# A minibinder against a Pandoraea YXWGXW repeat-containing protein

The target, a YXWGXW repeat-containing protein from Pandoraea sp., or possibly one domain of it: MAAAISLATALFSPVSSAQPQSNVTVMIDRAPPPPVYERMPSPRRGYIWSPGYWRWTGRRHIWVNGQWVRARRGYRYQPPHWVRDGREWRFHPGDWHR

The starting 80-residue minibinder: MRFFSREEAEAYLKMAFRYIEEARKLLEEGRDSEEIEDKIYRALSLLFQYLVSYYALNPYAKRRYEKYGSLIQDLLDELQ

The site combined a proline-rich target loop with strands bearing Ile48, Trp49, Tyr77 and Trp89. The binder laid its second helix across this surface, while its N-terminus ran beside target Val36 and Tyr37 and its third helix reached target Arg76.

Nothing was measured in a lab; all structures and effects were computed. Each round applied one or two swaps to the binder that was best so far, the reference, and was compared with it.

## The second helix and the turn beyond it

Round 1 changed leucine 46 to tyrosine and valine 52 to alanine, and the modelled interface improved. The tyrosine kept leucine's contact with target Met40 and also reached Pro43, while the smaller alanine still touched target Pro51. Binder Tyr12 and Gln49 gained hydrogen bonds to the target backbone. Either swap could have been responsible, and both entered the reference.

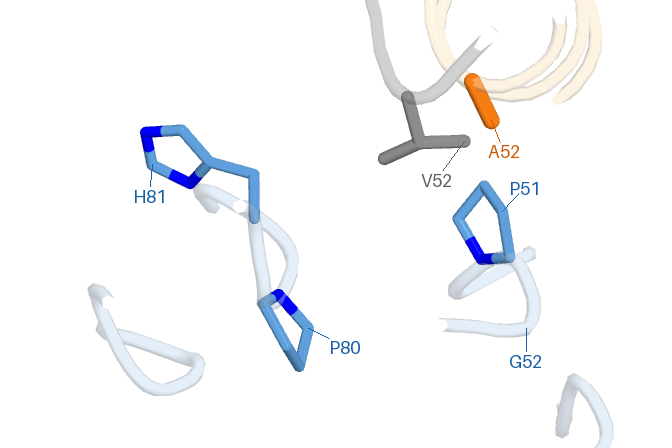
Valine 52 to alanine near target Pro51, Pro80 and His81, with the old side chain gray, the new one orange and target residues blue. These views use one predicted model apiece and draw its polar contacts as dashes; a bond that most other predictions lack is treated as absent in the text.

In round 2, aspartate 38 to glutamate left the modelled interface essentially unchanged. Aspartate had only grazed target Arg45 and Gly46; the longer glutamate rested against Arg45 and hydrogen-bonded to the Gly46 backbone. These added contacts brought no clear benefit, and the reference stood.

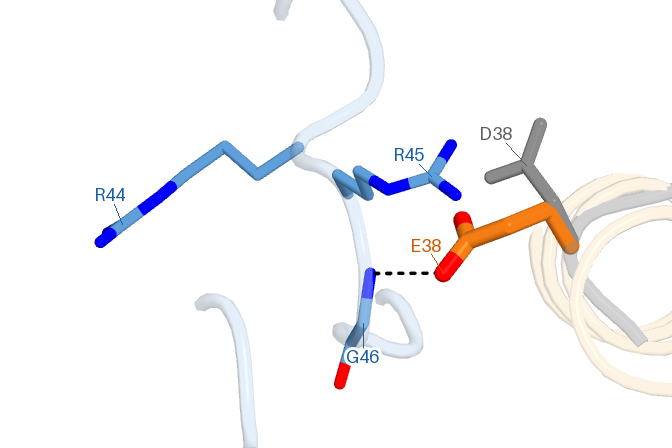
Aspartate 38 to glutamate beside target Arg44, Arg45 and Gly46.

Round 3 paired tyrosine 50 to methionine with alanine 61 to glycine, and the modelled interface deteriorated sharply. The binder could no longer be placed reliably. Neither original residue had a steady hold on the target, so the contacts offered no explanation, though a disturbance of the binder's own fold was possible.

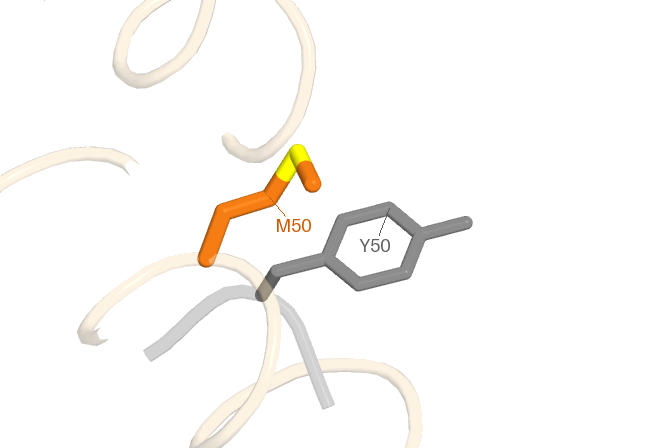
Tyrosine 50 to methionine, with no target residue near enough to draw.

Alanine 61 to glycine returned in round 4 with alanine 56 to proline, and the modelled interface held level. Neither position engaged the target consistently before or after, and neither swap was kept. Tolerance of the glycine here cast suspicion on the loss of binder Tyr50 in the previous round.

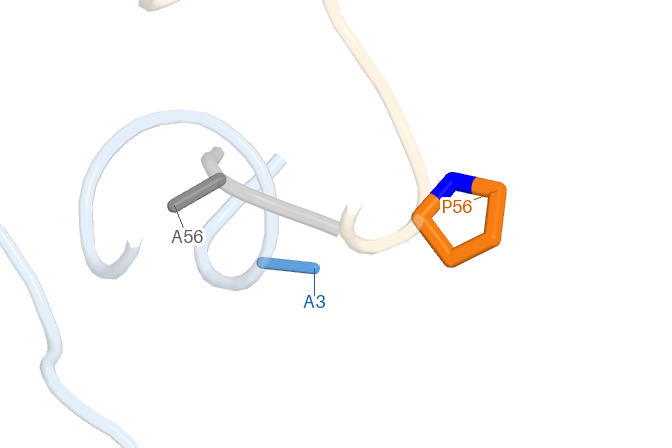
Alanine 56 to proline, shown with target Ala3.

With tyrosine 46 to isoleucine in round 5, the modelled interface deteriorated. Isoleucine touched target Met40 but missed Pro43, and the binder shifted, giving up N-terminal contacts with target Val36 and Tyr37. The ring's reach across both Met40 and Pro43 probably helped seat the helix, so tyrosine stayed.

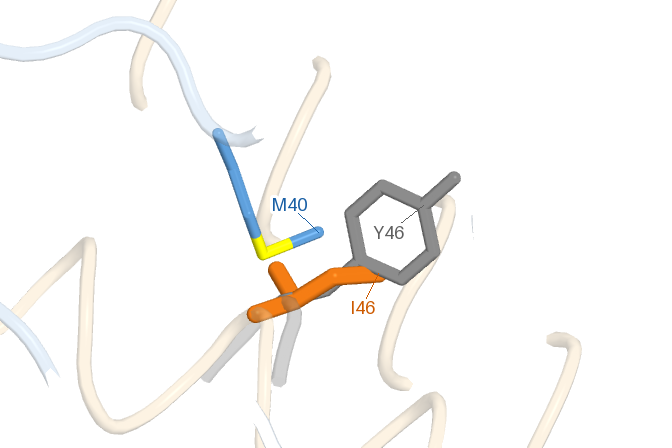
Tyrosine 46 to isoleucine next to target Met40.

## Around target Ile48, Pro51 and Tyr37

Round 6, phenylalanine 48 to glutamate, brought a large deterioration in the modelled interface. The ring had lain among target Ile48, Pro51, Tyr77 and Pro79, whereas glutamate retained only the prolines. A charged group was presumably a poor substitute for a broad nonpolar surface in this hydrophobic patch.

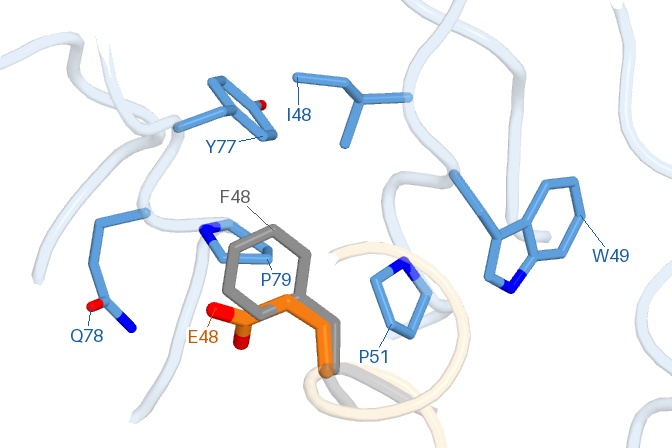
Phenylalanine 48 to glutamate among target Ile48, Pro51, Tyr77 and Pro79.

Round 7 combined tyrosine 41 to histidine with alanine 52 to leucine, and the modelled interface deteriorated badly. Histidine kept target Ile48 and Ala71 but lost Gly46, and leucine touched target Pro35 as well as Pro51. The binder moved, and its N-terminus lost contacts along the proline-rich loop. The bulkier leucine may have pushed it aside, but the swaps were not tested apart.

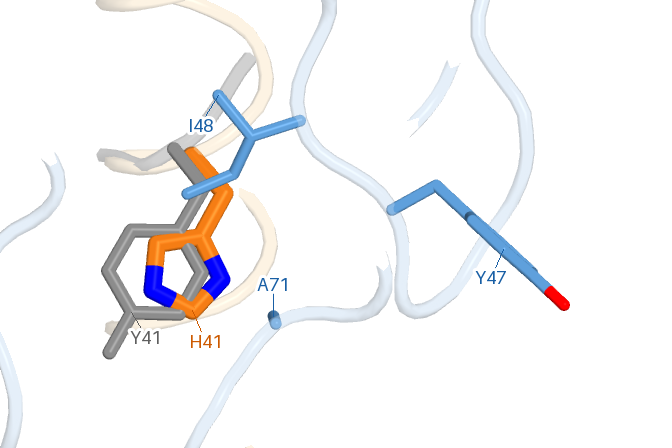
Tyrosine 41 to histidine near target Tyr47, Ile48 and Ala71.

Phenylalanine 48 to valine, in round 8, also made the modelled interface deteriorate severely. No dependable binding arrangement remained. Valine was nonpolar but probably too short to span target Ile48, Pro51, Tyr77 and Pro79. Together with the glutamate result, this suggested that the patch needed both size and hydrophobicity.

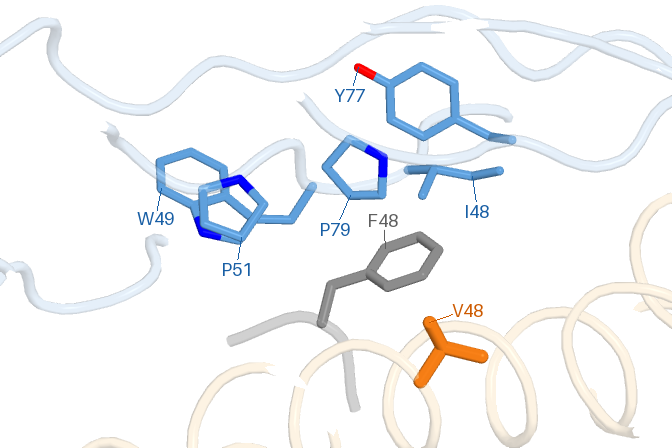
Phenylalanine 48 to valine, overlaid on the reference pose by target Ile48, Pro51, Tyr77 and Pro79.

Round 9 took arginine 2 to tryptophan and leucine 44 to methionine, with little effect on the modelled interface. Tryptophan still leaned on target Tyr37, although the backbone hydrogen bond there was lost and binder Glu8 gained a bond to the same tyrosine. Methionine covered target Ile48 as leucine had, a fair nonpolar exchange. The reference was retained.

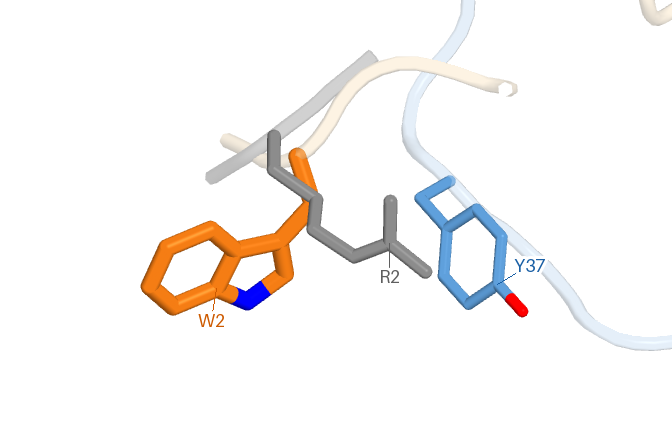
Arginine 2 to tryptophan against target Tyr37.

After glutamine 49 to tyrosine and tyrosine 54 to glutamine in round 10, the modelled interface deteriorated steeply. The binder had no convincing placement. Its Gln49 had fitted against target Met40 and Trp49, hydrogen-bonding to Trp49 and the Glu38 backbone, and a rigid ring may have crowded that space. Binder Tyr54 had no stable target contact but could have supported the fold.

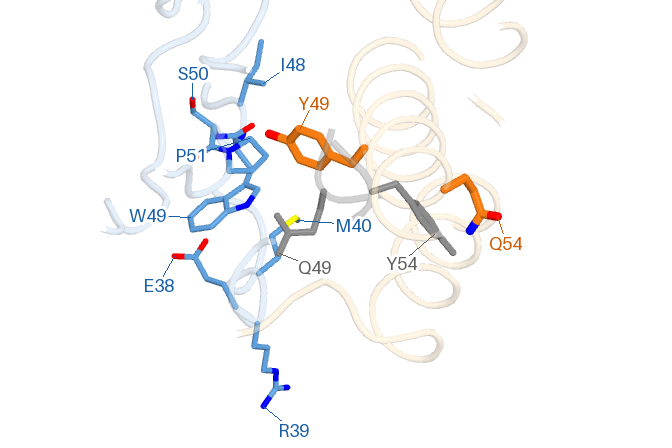
Glutamine 49 to tyrosine and tyrosine 54 to glutamine, overlaid on the reference pose with target Glu38, Met40, Trp49 and Pro51.

## Target Arg76 and the flanks of the site

Round 11 changed glutamine 73 to lysine and glutamine 80 to phenylalanine; the modelled interface deteriorated greatly. The complex was too uncertain to read. Binder Gln73 had hydrogen-bonded to target Arg76, so lysine plausibly set one positive charge against another. Binder Gln80 had made no lasting contact, and its part was unresolved.

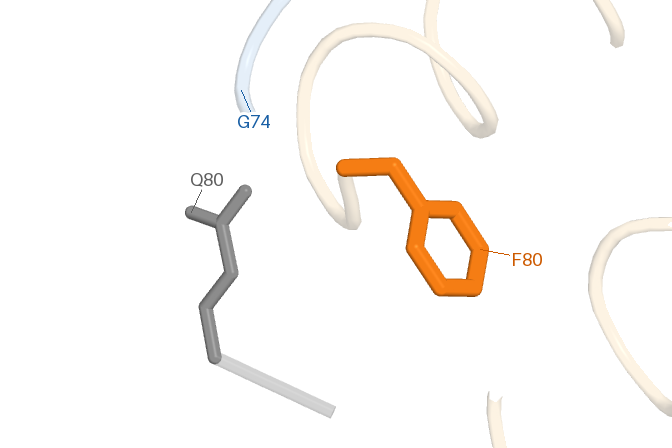
Glutamine 80 to phenylalanine, overlaid on the reference pose near target Gly74.

In round 12, alanine 56 to proline and glutamine 73 to aspartate improved the modelled interface. Aspartate replaced the hydrogen bond to target Arg76 with a salt bridge, and proline met target Trp89, where alanine had made no steady contact. The proline had shown no benefit in round 4, which pointed toward the charge pair without isolating it. Both swaps joined the reference.

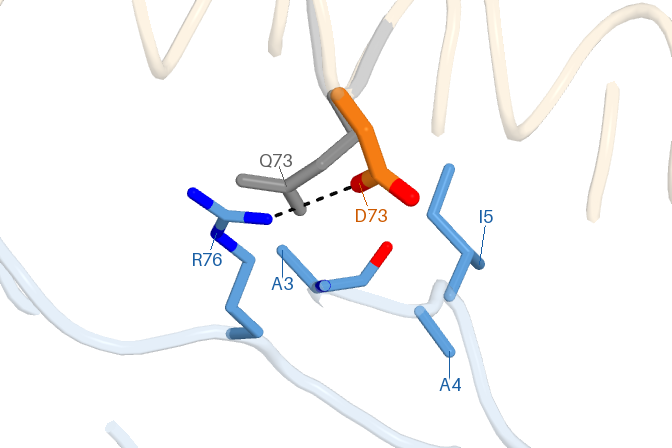
Glutamine 73 to aspartate with target Arg76, Ala3, Ala4 and Ile5.

Round 13 swapped tyrosine 41 to aspartate and leucine 57 to tyrosine, and the modelled interface was about the same. Aspartate kept only target Ile48, losing Gly46 and Ala71, and the new tyrosine merely brushed target Trp89. A salt bridge between binder Asp38 and target Arg45 may have compensated. Neither swap was adopted, but the ring at binder position 41 looked dispensable, making Leu52 the likelier problem in round 7.

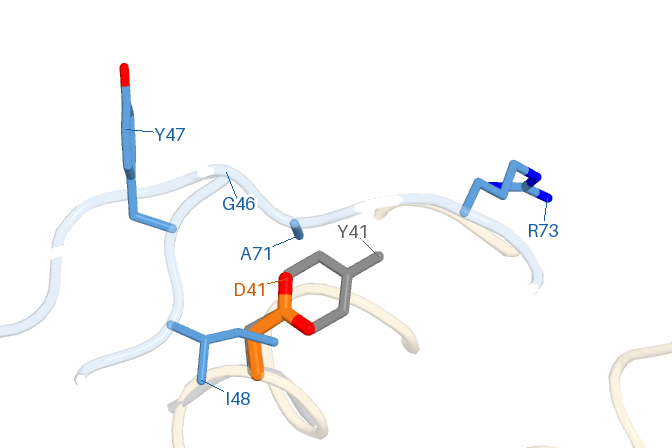
Tyrosine 41 to aspartate near target Gly46, Ile48, Ala71 and Arg73.

## Around target Met40 and Trp49

Arginine 42 to glutamine and serine 45 to tyrosine, in round 14, caused the modelled interface to deteriorate drastically. No trustworthy pose emerged. The serine had been tucked against target Met40 and Trp49, hydrogen-bonded to the Trp49 backbone, with probably little room for a ring. Losing the arginine's contact with target Pro43 could also have mattered.

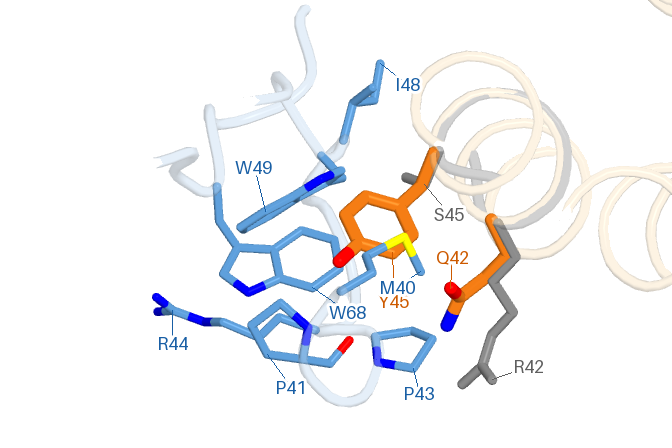
Serine 45 to tyrosine and arginine 42 to glutamine, overlaid on the reference pose with target Met40, Pro43, Trp49 and Trp68.

Round 15 made tyrosine 12 to isoleucine and aspartate 73 to glutamine, and the modelled interface deteriorated markedly. The binder's position became uncertain. Isoleucine could not supply the tyrosine's hydrogen bond to the target Met40 backbone, and glutamine could not form the salt bridge to target Arg76. Since earlier references had docked with Gln73, losing binder Tyr12 seemed the more probable cause.

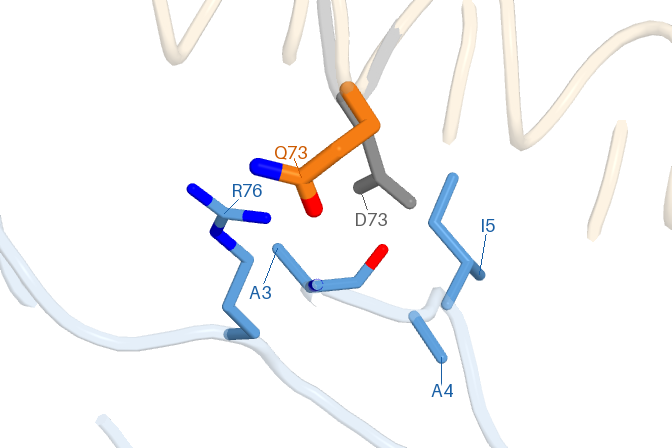
Aspartate 73 to glutamine, overlaid on the reference pose near target Arg76 and Ile5.

For round 16, glutamine 49 to methionine with leucine 76 to tyrosine made no appreciable difference to the modelled interface. Methionine gave up the glutamine's hydrogen bonds but stayed against target Met40 and Trp49 and added Pro51. Tyrosine lay against target Arg76, as leucine had. Fit thus seemed to matter more than hydrogen bonding at binder position 49. The reference did not change.

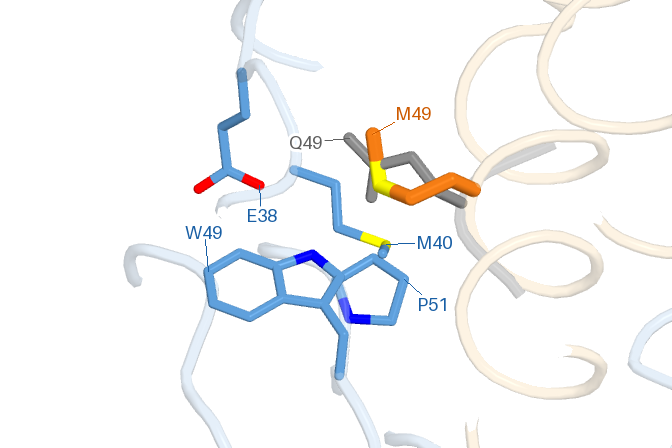
Glutamine 49 to methionine among target Glu38, Met40, Trp49 and Pro51.

## The rim at target Trp89 and Arg73

Round 17 changed leucine 57 to aspartate alone, and the modelled interface improved. Aspartate kept the contact with target Trp89 and added Arg84. A negative charge near that arginine was plausibly favorable, although no salt bridge was seen. Elsewhere, binder Ser33 gained a hydrogen bond to target Arg73. This design became the reference.

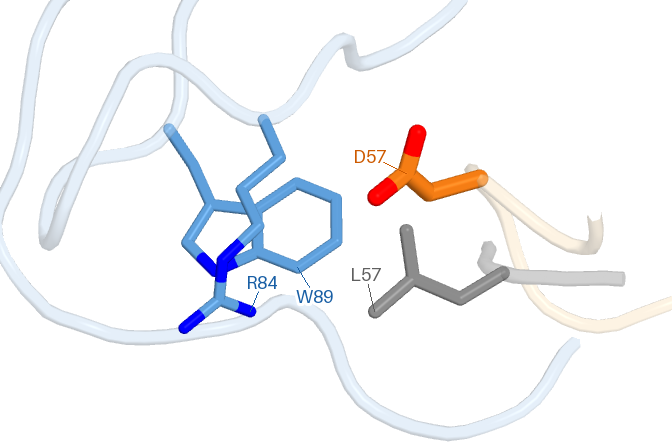
Leucine 57 to aspartate beside target Arg84 and Trp89.

Serine 33 to tryptophan and leucine 76 to phenylalanine followed in round 18, where the modelled interface deteriorated considerably. Tryptophan touched target Arg73 without the serine's hydrogen bond, and phenylalanine had no consistent contact with target Arg76. The binder shifted, losing contacts with target Met40 and Pro43. A ring at binder position 76 had been tolerated in round 16, so the tryptophan was the stronger suspect.

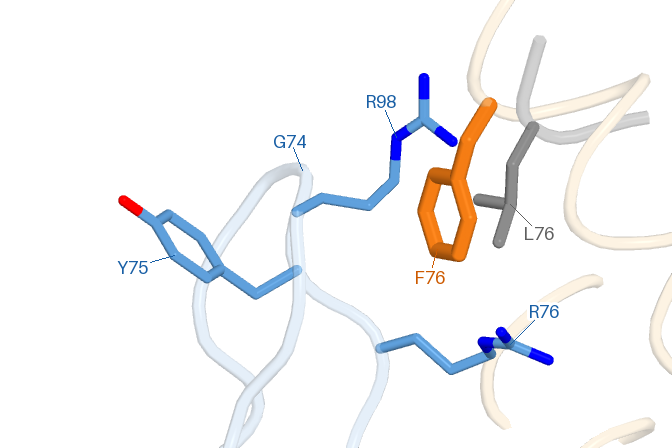
Leucine 76 to phenylalanine near target Gly74, Tyr75, Arg76 and Arg98.

In round 19, tyrosine 55 to glutamate left the modelled interface much as it was. The tyrosine had covered target Pro32, Pro33, Pro34 and Trp89 and bonded to the Pro32 backbone, while glutamate only skimmed Pro35. New contacts, binder Asp38 with target Arg45 and binder Pro56 with target Pro32, did not clearly explain why this cost so little. The swap was not kept.

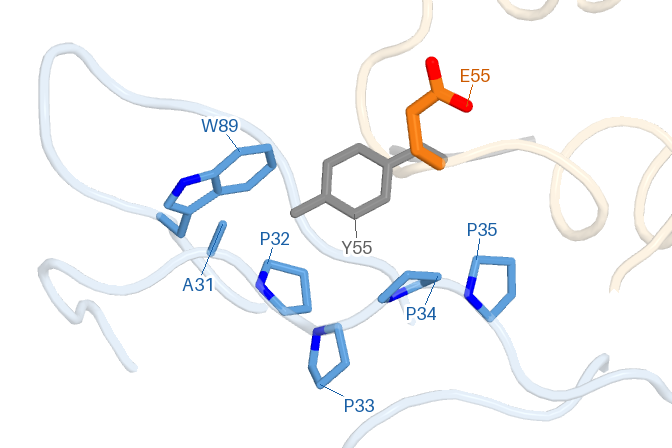
Tyrosine 55 to glutamate along target Ala31 to Pro35, with Trp89.

## What the target wants from a binder

The best design was that of round 17: MRFFSREEAEAYLKMAFRYIEEARKLLEEGRDSEEIEDKIYRALSYLFQYLASYYPDNPYAKRRYEKYGSLIDDLLDELQ

It differed from the start by Tyr46, Ala52, Pro56, Asp57 and Asp73, and its modelled interface was confident and greatly improved.

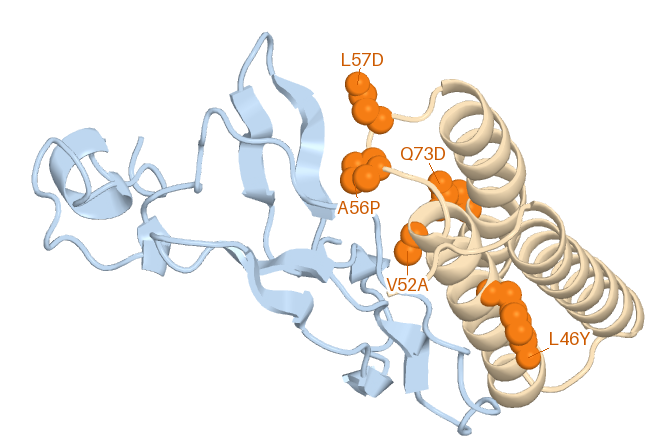
The final complex, with the target pale blue, the binder pale orange and side chains that differ from the start as orange spheres.

The predictions favored an aromatic core on the binder's second helix: Phe48 in the patch formed by target Ile48, Pro51, Tyr77 and Pro79, and Tyr46 across target Met40 and Pro43. With less certainty, since the swaps came in pairs, they favored binder Tyr12 at the target Met40 backbone, small residues at 45 and 52, and a flexible glutamine or methionine at 49. At the edges they favored acids facing target arginines, with Asp57 near Arg84 and probably Asp73 at Arg76. Binder positions 2, 38, 41, 44 and 55 appeared more forgiving.

The clearest things to avoid, on these predictions, were a small or charged residue at binder position 48 and loss of the ring at 46. Bulk at 33, 45 or 52, a ring at 49, a positive charge facing target Arg76, and removal of binder Tyr50 were also suspect.